# Sequence changes in a minibinder designed against a bacterial DinB-like domain-containing protein

Target sequence: MLHPYQELIDLLAETPRRLTALLEQAGSDGEGQRAQLARVVAHLAAVESLMRERILRMVAQDTPYFRAVDLSALAETTTSLREALDKLGHERGDTLTTLMTLSLKDWERPAIHERLGQVTVEDLVEQLVEHDRLHLEQVERLLAGQEVSWPPEPS

Starting binder (65 residues): FKELIKELEELQKKVEDWYIKYLIAQLIYALKMYNKAKGEEEKAEVMAEVKLQARALIEEVKAQQ

Here is the predicted structure of the unmutated complex.
Amino acid sequence: MLHPYQELIDLLAETPRRLTALLEQAGSDGEGQRAQLARVVAHLAAVESLMRERILRMVAQDTPYFRAVDLSALAETTTSLREALDKLGHERGDTLTTLMTLSLKDWERPAIHERLGQVTVEDLVEQLVEHDRLHLEQVERLLAGQEVSWPPEPS
Amino acid sequence: FKELIKELEELQKKVEDWYIKYLIAQLIYALKMYNKAKGEEEKAEVMAEVKLQARALIEEVKAQQ
Repeated sequence: MLHPYQELIDLLAETPRRLTALLEQAGSDGEGQRAQLARVVAHLAAVESLMRERILRMVAQDTPYFRAVDLSALAETTTSLREALDKLGHERGDTLTTLMTLSLKDWERPAIHERLGQVTVEDLVEQLVEHDRLHLEQVERLLAGQEVSWPPEPS
Repeated sequence: FKELIKELEELQKKVEDWYIKYLIAQLIYALKMYNKAKGEEEKAEVMAEVKLQARALIEEVKAQQ
């Protein structure tokens, strides 16, 4: 076990590949859902950018302050599903590279979140992993033809 | 492994594929841990991980060709 946070990092690395596999496996079954699927994937990429910016601030600044953001408003887009998947992979890759460069002490660095109080870099990564899980479930249900409400968003 | 790490960092900047970039980052991390390792037992354990990460990178490049 080389990296103490490797389990979290592995989960983050799997999300874009898991999404691609799900969508390839569905083939034409997901055709009627492509606009909704593209919206979900684009949303993941937009949230990624915000979370990476927060992590970088936590490393560079002493206990930065984060206002809550309405994440459900992120990623209104006309991007195709393929373009959204490519963007997510790119954004996730940048996050993974960033995380692999952090010292172990960096993972403990704090911020103050408007609603959550004190959070650490590790806490934000855990939130991103859970965010991925919820939207993966959303994608699976959409591909199964189910009516799906938008899951709760972190802030 | 300082020189190899620098070469990998330069390679990483040129790669467009996000997953290959990630695998390069994993290999760089393992090489840095080898440089920090103390004693033959720890060095051997970390070298085994270096080899696994190098193989993973090679296999992914092959799979994408």

The site on the bacterial DinB-like domain-containing protein comprised the N-terminal residues M1 to P4 and two helical stretches, Q6 to R17 and G89 to M100. The binder faced it mainly with helix 2, which ran from W18 and Y19 near target R17 to Y29 and M33 near target L2, with further contacts from helix 3. All structures and effects described here were computed, not measured.

Each mutant was built from and compared with the current lead, initially the starting binder. Target residues are labelled as such, and all others belong to the binder.

## Q12R+W18H+Y19R

Q12, in helix 1, only grazed target T97. W18 lay against target A13, P16, R17, G89, G93 and L96, while Y19 both packed against and hydrogen-bonded to target R17.

The mutant was predicted to bind far more weakly and was discarded. It could not be placed on the target with confidence. Shrinking the large ring at 18 and putting a positive charge beside target R17 could each have hurt, but their effects could not be separated.

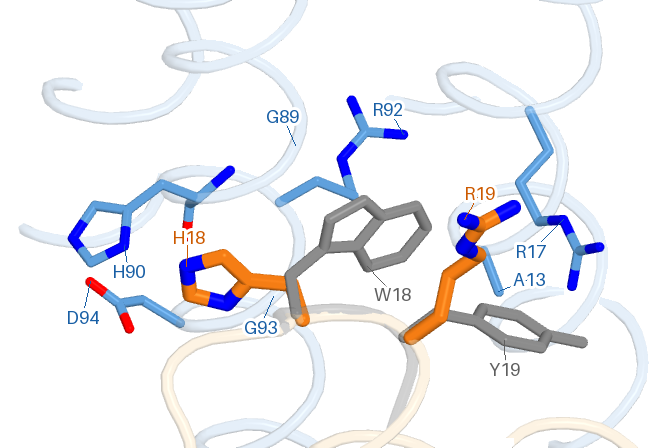
W18H and Y19R superimposed on the lead near target A13, R17 and G93, with old side chains in gray, new ones in orange and target residues in blue. Each close-up shows one of several predicted models, with close polar atoms joined by dashes; the text counts only contacts that most of the models share.

## K14R+W18H+Y29F

K14, in helix 1, had no consistent contact. W18 and Y29 occupied opposite ends of the helix 2 interface, with Y29 against target L2, H3 and M100.

A large predicted loss followed, again without a reliable binding pose, and the starting binder was retained. K14R preserved a charge and Y29F preserved a ring, which made W18H the likeliest cause, though not an isolated one.

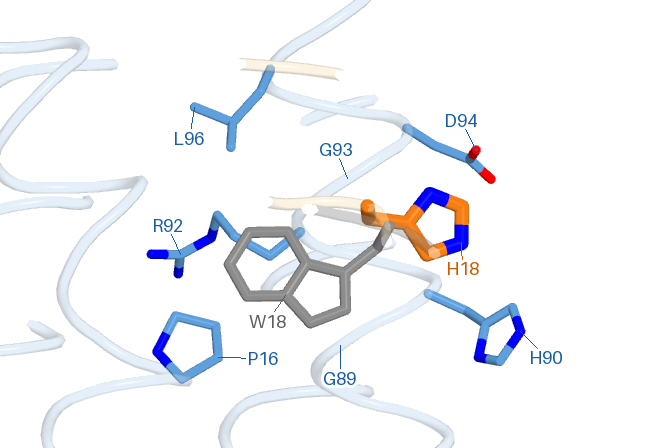
W18H beside target P16, G89, H90, G93 and L96.

## Y22F+K32R

Y22, in the middle of helix 2, packed against target I9, A13 and L96 and formed a hydrogen bond with target D10. K32, further along the helix, made no lasting contact.

This mutant scored above the starting binder and became the current lead. F22 kept all three nonpolar contacts while giving up the hydrogen bond, and R32 stayed out of the interface. This mostly hydrophobic patch may have suited a ring without a hydroxyl, since burying a polar group costs its interactions with water. A contribution from K32R could not be excluded.

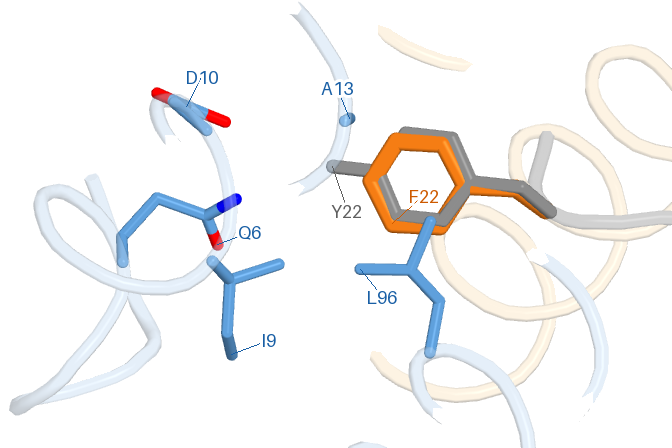
Y22F among target I9, D10, A13 and L96.

## W18H

Here the tryptophan spanning the two target helices, from A13, P16 and R17 on one to G89, G93 and L96 on the other, was replaced alone.

The mutant scored far below the current lead and was dropped. H18 packed against target H90 and G93 and hydrogen-bonded to target H90 and D94, and F22 picked up target M100, but the contacts of position 18 with the first helix were gone. Glycines leave a helix surface open for a broad, flat ring, and histidine was probably too small and polar to cover it. This change was sufficient for a loss of the size seen in the first two mutants.

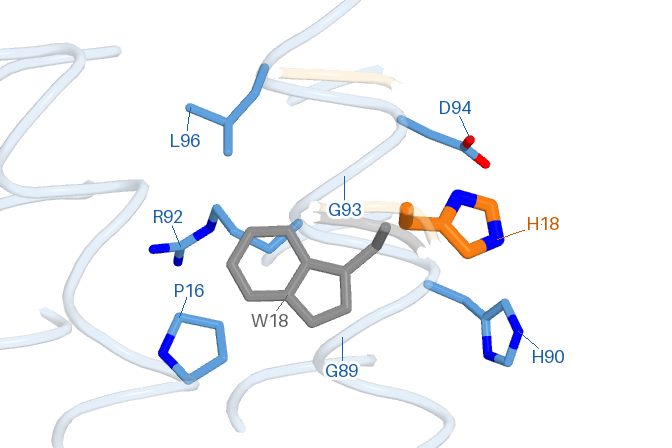
W18H with target P16, H90, G93, D94 and L96.

## Y19E+A30F+V46Y

Y19 held target R17 through its ring and a hydrogen bond. A30, in helix 2, was in marginal contact with target L2, and V46, in helix 3, packed against the same leucine.

Predicted binding was weaker, so the lead stood. E19 packed against target R17 and formed a salt bridge with it, while the bridge from E60 to that arginine disappeared. K21 gained a bridge to target D94, Y46 stayed on target L2, and F30 only brushed target L2, H3 and Q6. E19 may simply have taken over the role of E60 at the price of an aromatic ring, although the other two changes could also have contributed.

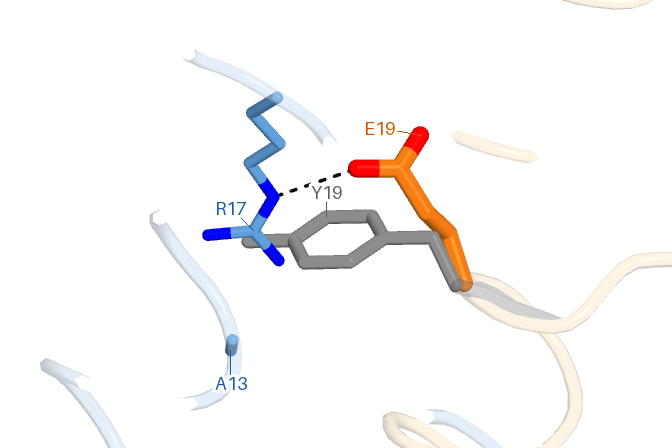
Y19E next to target A13 and R17.

## I58A

I58 lay in helix 3 and had no regular contact with the target.

The prediction was essentially unchanged, and the change was not kept. A58 made no contact either, consistent with a position that contributed little to the interface.

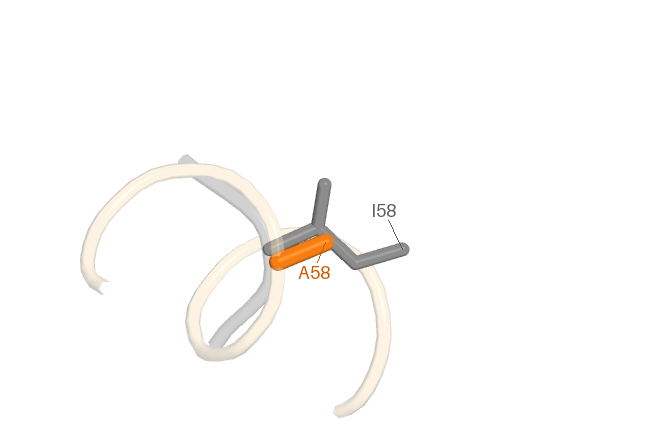
I58A, with no target residue near enough to be shown.

## E16K+E49L+L52E

E49, in helix 3, packed against target L2. Neither E16, in the loop before helix 2, nor L52, in helix 3, touched the target consistently.

The combination gave a predicted gain, and all three changes entered the current lead. K16 lightly touched target H90, L49 lightly touched target M1 and L2, and E52 remained free of the target. Q26 and Q53 now also packed against target L2. Replacing a charge with leucine beside two hydrophobic residues may have let the target's N terminus settle against the binder, but no single change could be credited.

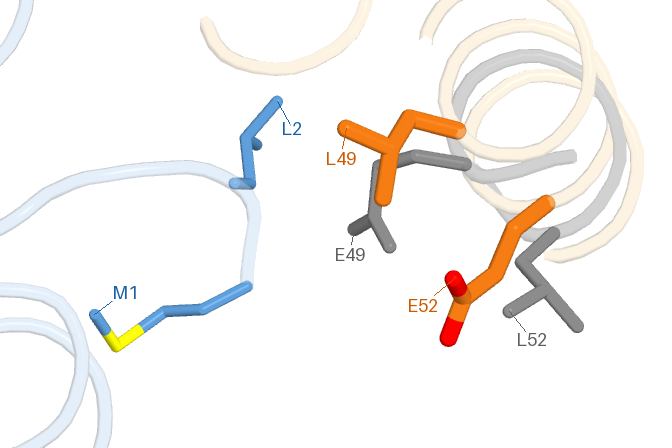
E49L and L52E near target M1 and L2.

## Y19H+F22M

Y19 was paired with target R17, and F22, one helical turn away, rested on target I9, A13 and L96.

The mutant was predicted to bind much more weakly and was not pursued. No dependable pose emerged. Histidine is shorter than tyrosine and methionine is more flexible than phenylalanine, so two neighbouring contacts may have loosened at once.

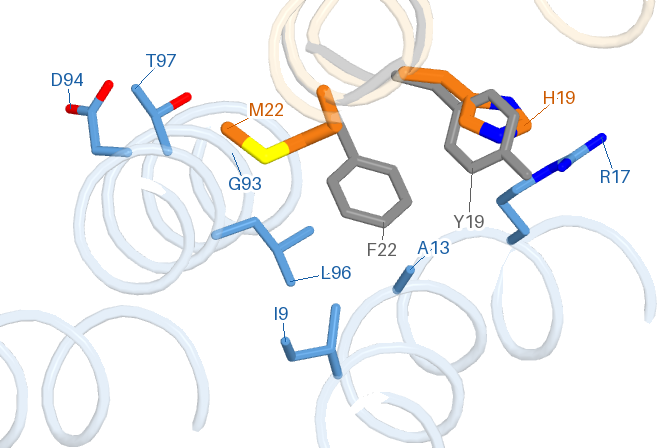
Y19H and F22M superimposed on the lead beside target I9, A13, R17 and L96.

## Y19F+Y29N

The two tyrosines served different parts of the site: Y19 met target R17, and Y29 met target L2, H3 and M100.

The result was a large predicted loss, leaving the lead in place. F19 still packed against target R17 but could not hydrogen-bond to it. N29 reached only target M100, and Q53 lost target L2. Both the missing hydroxyl at 19 and the reduced cover of the N terminus were plausible causes.

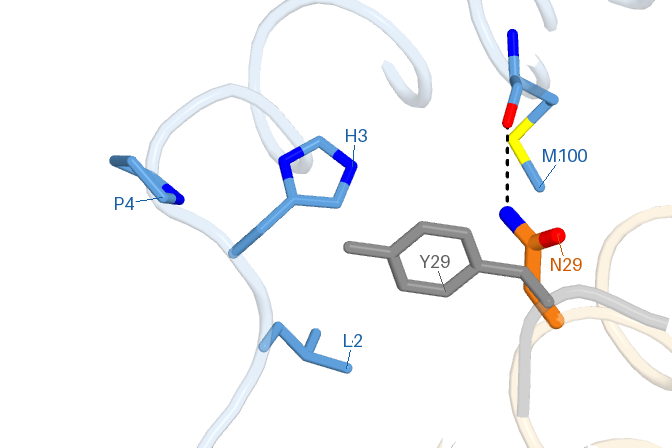
Y29N facing target L2, H3, P4 and M100.

## W18I+E60M

W18 covered the surface around target P16 and G93. E60, in helix 3, formed a salt bridge with target R17.

This pair scored far below the current lead and was set aside. Its position on the target was uncertain. Isoleucine is hydrophobic but lacks the flat face of tryptophan, and methionine cannot pair with a charge, so either change may have been damaging.

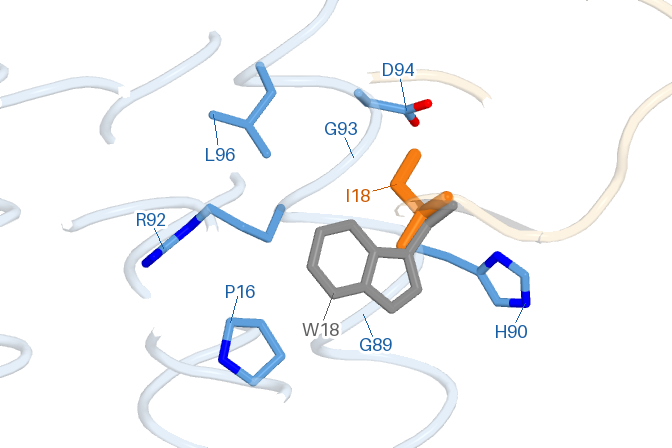
W18I superimposed on the lead near target P16, G89, G93 and L96.

## V46R

V46, in helix 3, had touched target L2 in the starting binder but no longer had a stable contact in the current lead.

The mutant was predicted to bind more tightly and took over as the current lead. R46 had no stable contact either, so the contacts did not explain the gain. Arginine favors helices more than valine does and tolerates solvent well, which left an indirect effect on the binder as one possibility.

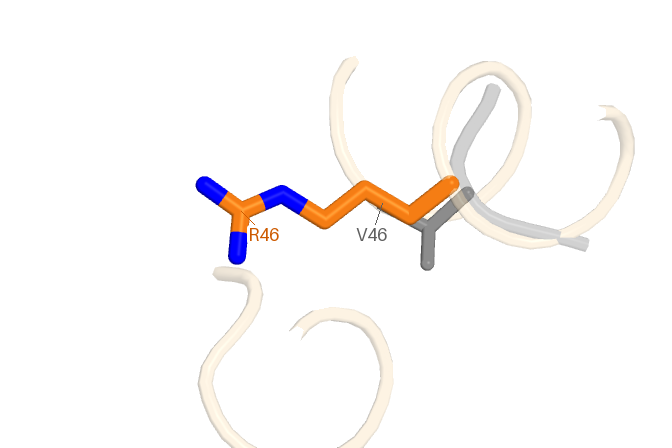
V46R, with no target residue within drawing range.

## W18N+A30L

W18 bridged the two target helices, whereas A30, toward the other end of helix 2, just reached target L2.

Predicted binding fell sharply, and neither change was carried forward. The mutant had no well-defined pose. Small, polar asparagine presumably left the tryptophan's surface uncovered, though leucine at 30 may have added to the loss.

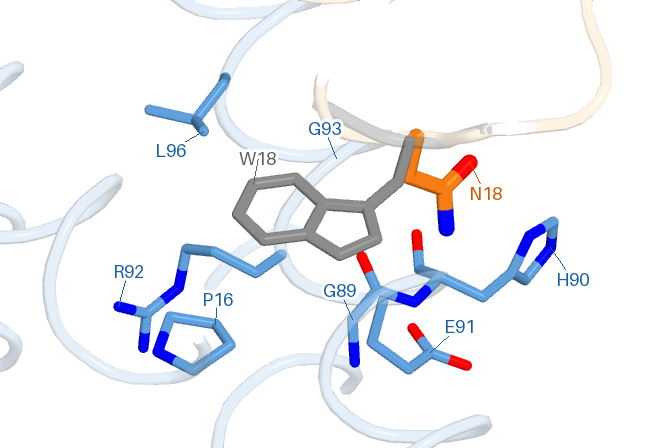
W18N superimposed on the lead beside target P16, G89, G93 and L96.

## F22Y

This change restored the starting tyrosine at the position where F22 packed against target I9, A13 and L96.

It scored below the current lead, and F22 was kept. Y22 made the same three nonpolar contacts, but the original hydrogen bond to target D10 did not return. The hydroxyl therefore appeared to be a cost without adequate compensation. This single change also supported Y22F as a source of the earlier gain with Y22F+K32R.

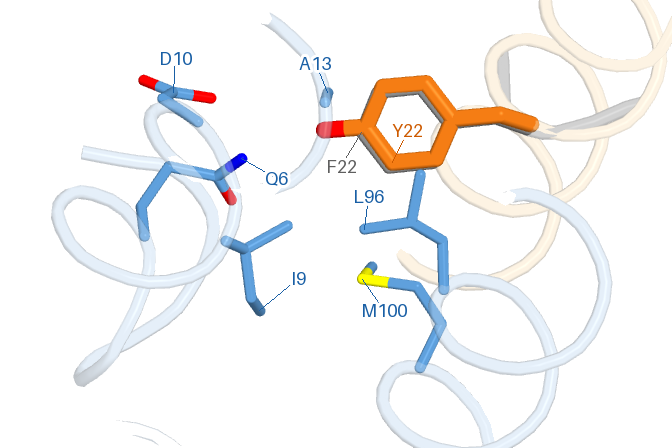
F22Y among target I9, D10, A13 and L96.

## Y19F+Q26F+E60M

Y19 and E60 supplied the hydrogen bond and the salt bridge to target R17. Q26, in helix 2, packed against target L2 and M100 and hydrogen-bonded to target Q6.

A large predicted loss ruled this mutant out. No pose could be assigned reliably. The changes removed three polar interactions, including both to target R17, and the added hydrophobic surface apparently did not make up for them.

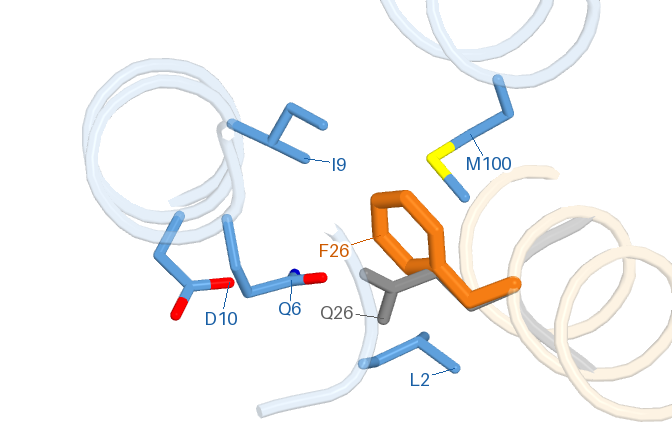
Q26F superimposed on the lead near target L2, Q6, I9 and M100.

## Q26N+Y29H

Q26 and Y29, a turn apart, shared target L2 and M100. Q26 also engaged target Q6, and Y29 engaged target H3.

The mutant scored far below the current lead and was rejected. It was modelled in a different pose, with N26 hydrogen-bonded to the backbone of target P152 and H29 against target Q127. The shorter side chains probably could not maintain the original contacts, and the new ones were not evidence of a useful second site.

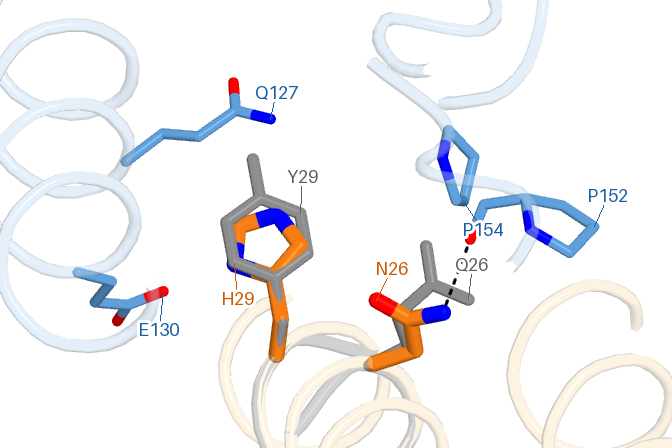
Q26N and Y29H, with the two binders superimposed, near target Q127, E130, P152 and P154.

## Y19Q+Q26E+Y29R

All three changes fell on the contact face of helix 2, where Y19 met target R17 and the Q26 and Y29 pair met target L2 and M100.

Binding was predicted to be far weaker, and the lead was unchanged. The pose shifted, placing Q19 on target P151 and E26 on target P154, with a salt bridge from E26 to target R115. R29 contacted target L116, Q127 and the S155 backbone but lay near the like charge of target R115. Two charged residues were probably a poor match for the original leucine and methionine patch, and both tyrosine rings had been lost as well.

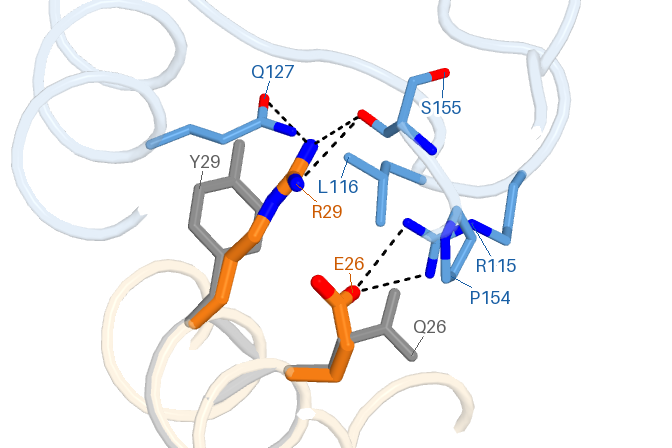
Q26E and Y29R, with the two binders superimposed, near target R115, L116, Q127, P154 and S155.

## Y19M+Q26I+Y29T

The same positions received uncharged, nonaromatic residues. Y19 and Q26 had hydrogen-bonded to target R17 and Q6, respectively, and Y29 had covered target L2, H3 and M100.

This set also brought a large predicted loss and was abandoned. The binder again lay elsewhere, with M19 on target P151, I26 on target P154 and T29 scarcely reaching target E130. Hydrophobicity alone seemed unable to replace the shapes and hydrogen bonds of the original residues.

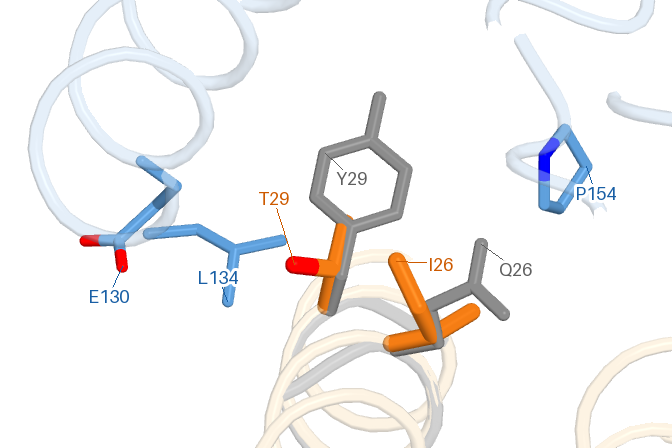
Q26I and Y29T, with the two binders superimposed, near target E130, L134 and P154.

## W18F+F22Y

W18 and F22 sat on successive turns of helix 2 and shared target A13 and L96. Both positions remained aromatic in the mutant.

It scored far below the current lead, which was retained. No convincing pose was found. Because F22Y alone had caused a more moderate loss, the extra damage pointed to W18F, suggesting that a single ring was too small at position 18.

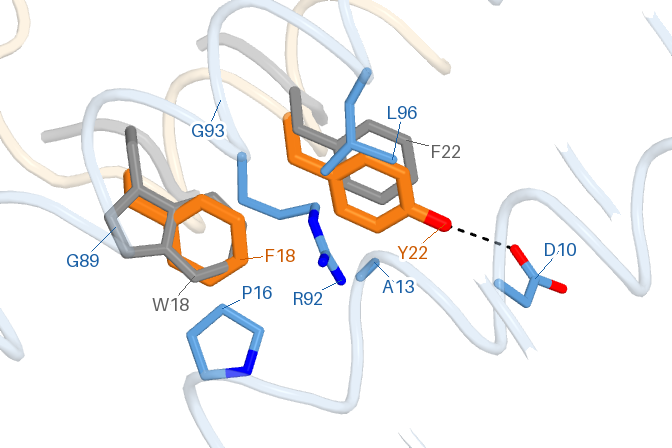
W18F and F22Y with target D10, A13, P16, G93 and L96.

## A30L

A30, next to Y29 in helix 2, made only a glancing contact with target L2.

The mutant was predicted to bind far more weakly and was not adopted. L30 barely reached target M1, while Q26, Y29 and Q53 all lost their packing against target L2. The leucine may have displaced the target's N terminus. Size alone was an incomplete explanation, since the larger A30F had been part of a milder loss, albeit with other changes and in an earlier lead.

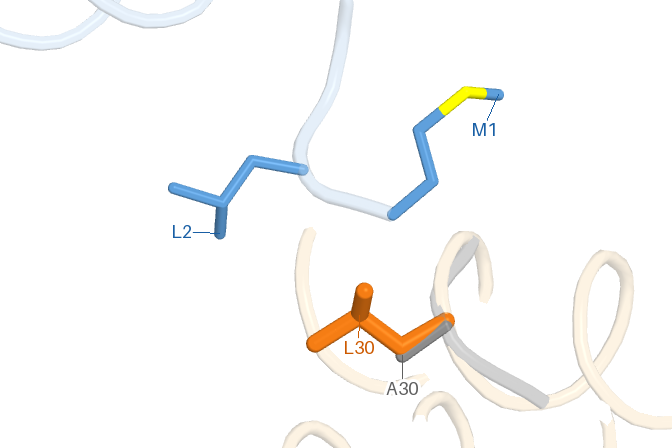
A30L beside target M1 and L2.

## Final design and requirements of the site

The best design overall was the lead established by V46R, which carried E16K+Y22F+K32R+V46R+E49L+L52E. It scored far above the starting binder and had a confidently predicted interface.

Final binder: FKELIKELEELQKKVKDWYIKFLIAQLIYALRMYNKAKGEEEKAERMALVKEQARALIEEVKAQQ

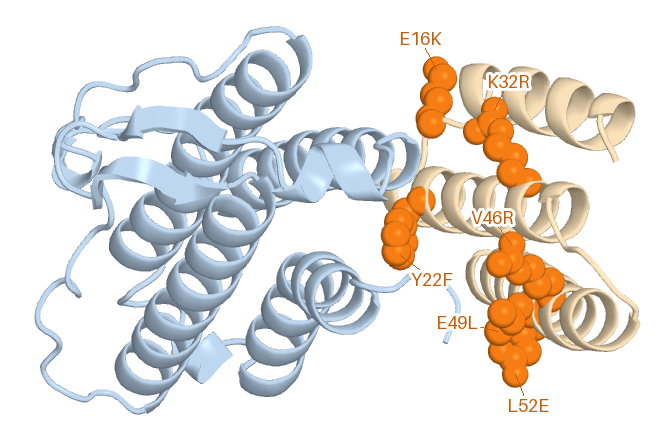
The final complex, with the target in pale blue, the binder in pale orange and side chains that differ from the start as orange spheres.

The predictions favored a helix presenting a row of aromatic side chains. Position 18 called for tryptophan across the surface around target P16, G89 and G93, and every mutant with a smaller residue there showed a large predicted loss. Position 22 favored phenylalanine over tyrosine against target I9, A13 and L96. Target R17 was best served by Y19, offering a ring and a hydrogen bond, together with an acidic residue at 60.

At the other end, the favored arrangement placed A25 on target M100, Q26 on target L2 and M100 with a hydrogen bond to target Q6, and Y29 over target L2, H3 and M100. L49 packed against target M1 and L2 in the final model, and Q53 against target L2. Positions 19, 26, 29, 49 and 60 were changed only in combinations, so their individual preferences were less certain. Away from the interface, arginine was favored over valine at 46 for reasons that remained unclear.

The predictions argued against shrinking W18, adding a hydroxyl at 22, removing the polar partners of target R17, replacing Q26 and Y29 with shorter or charged residues, and putting leucine in place of A30 beside the target's N terminus.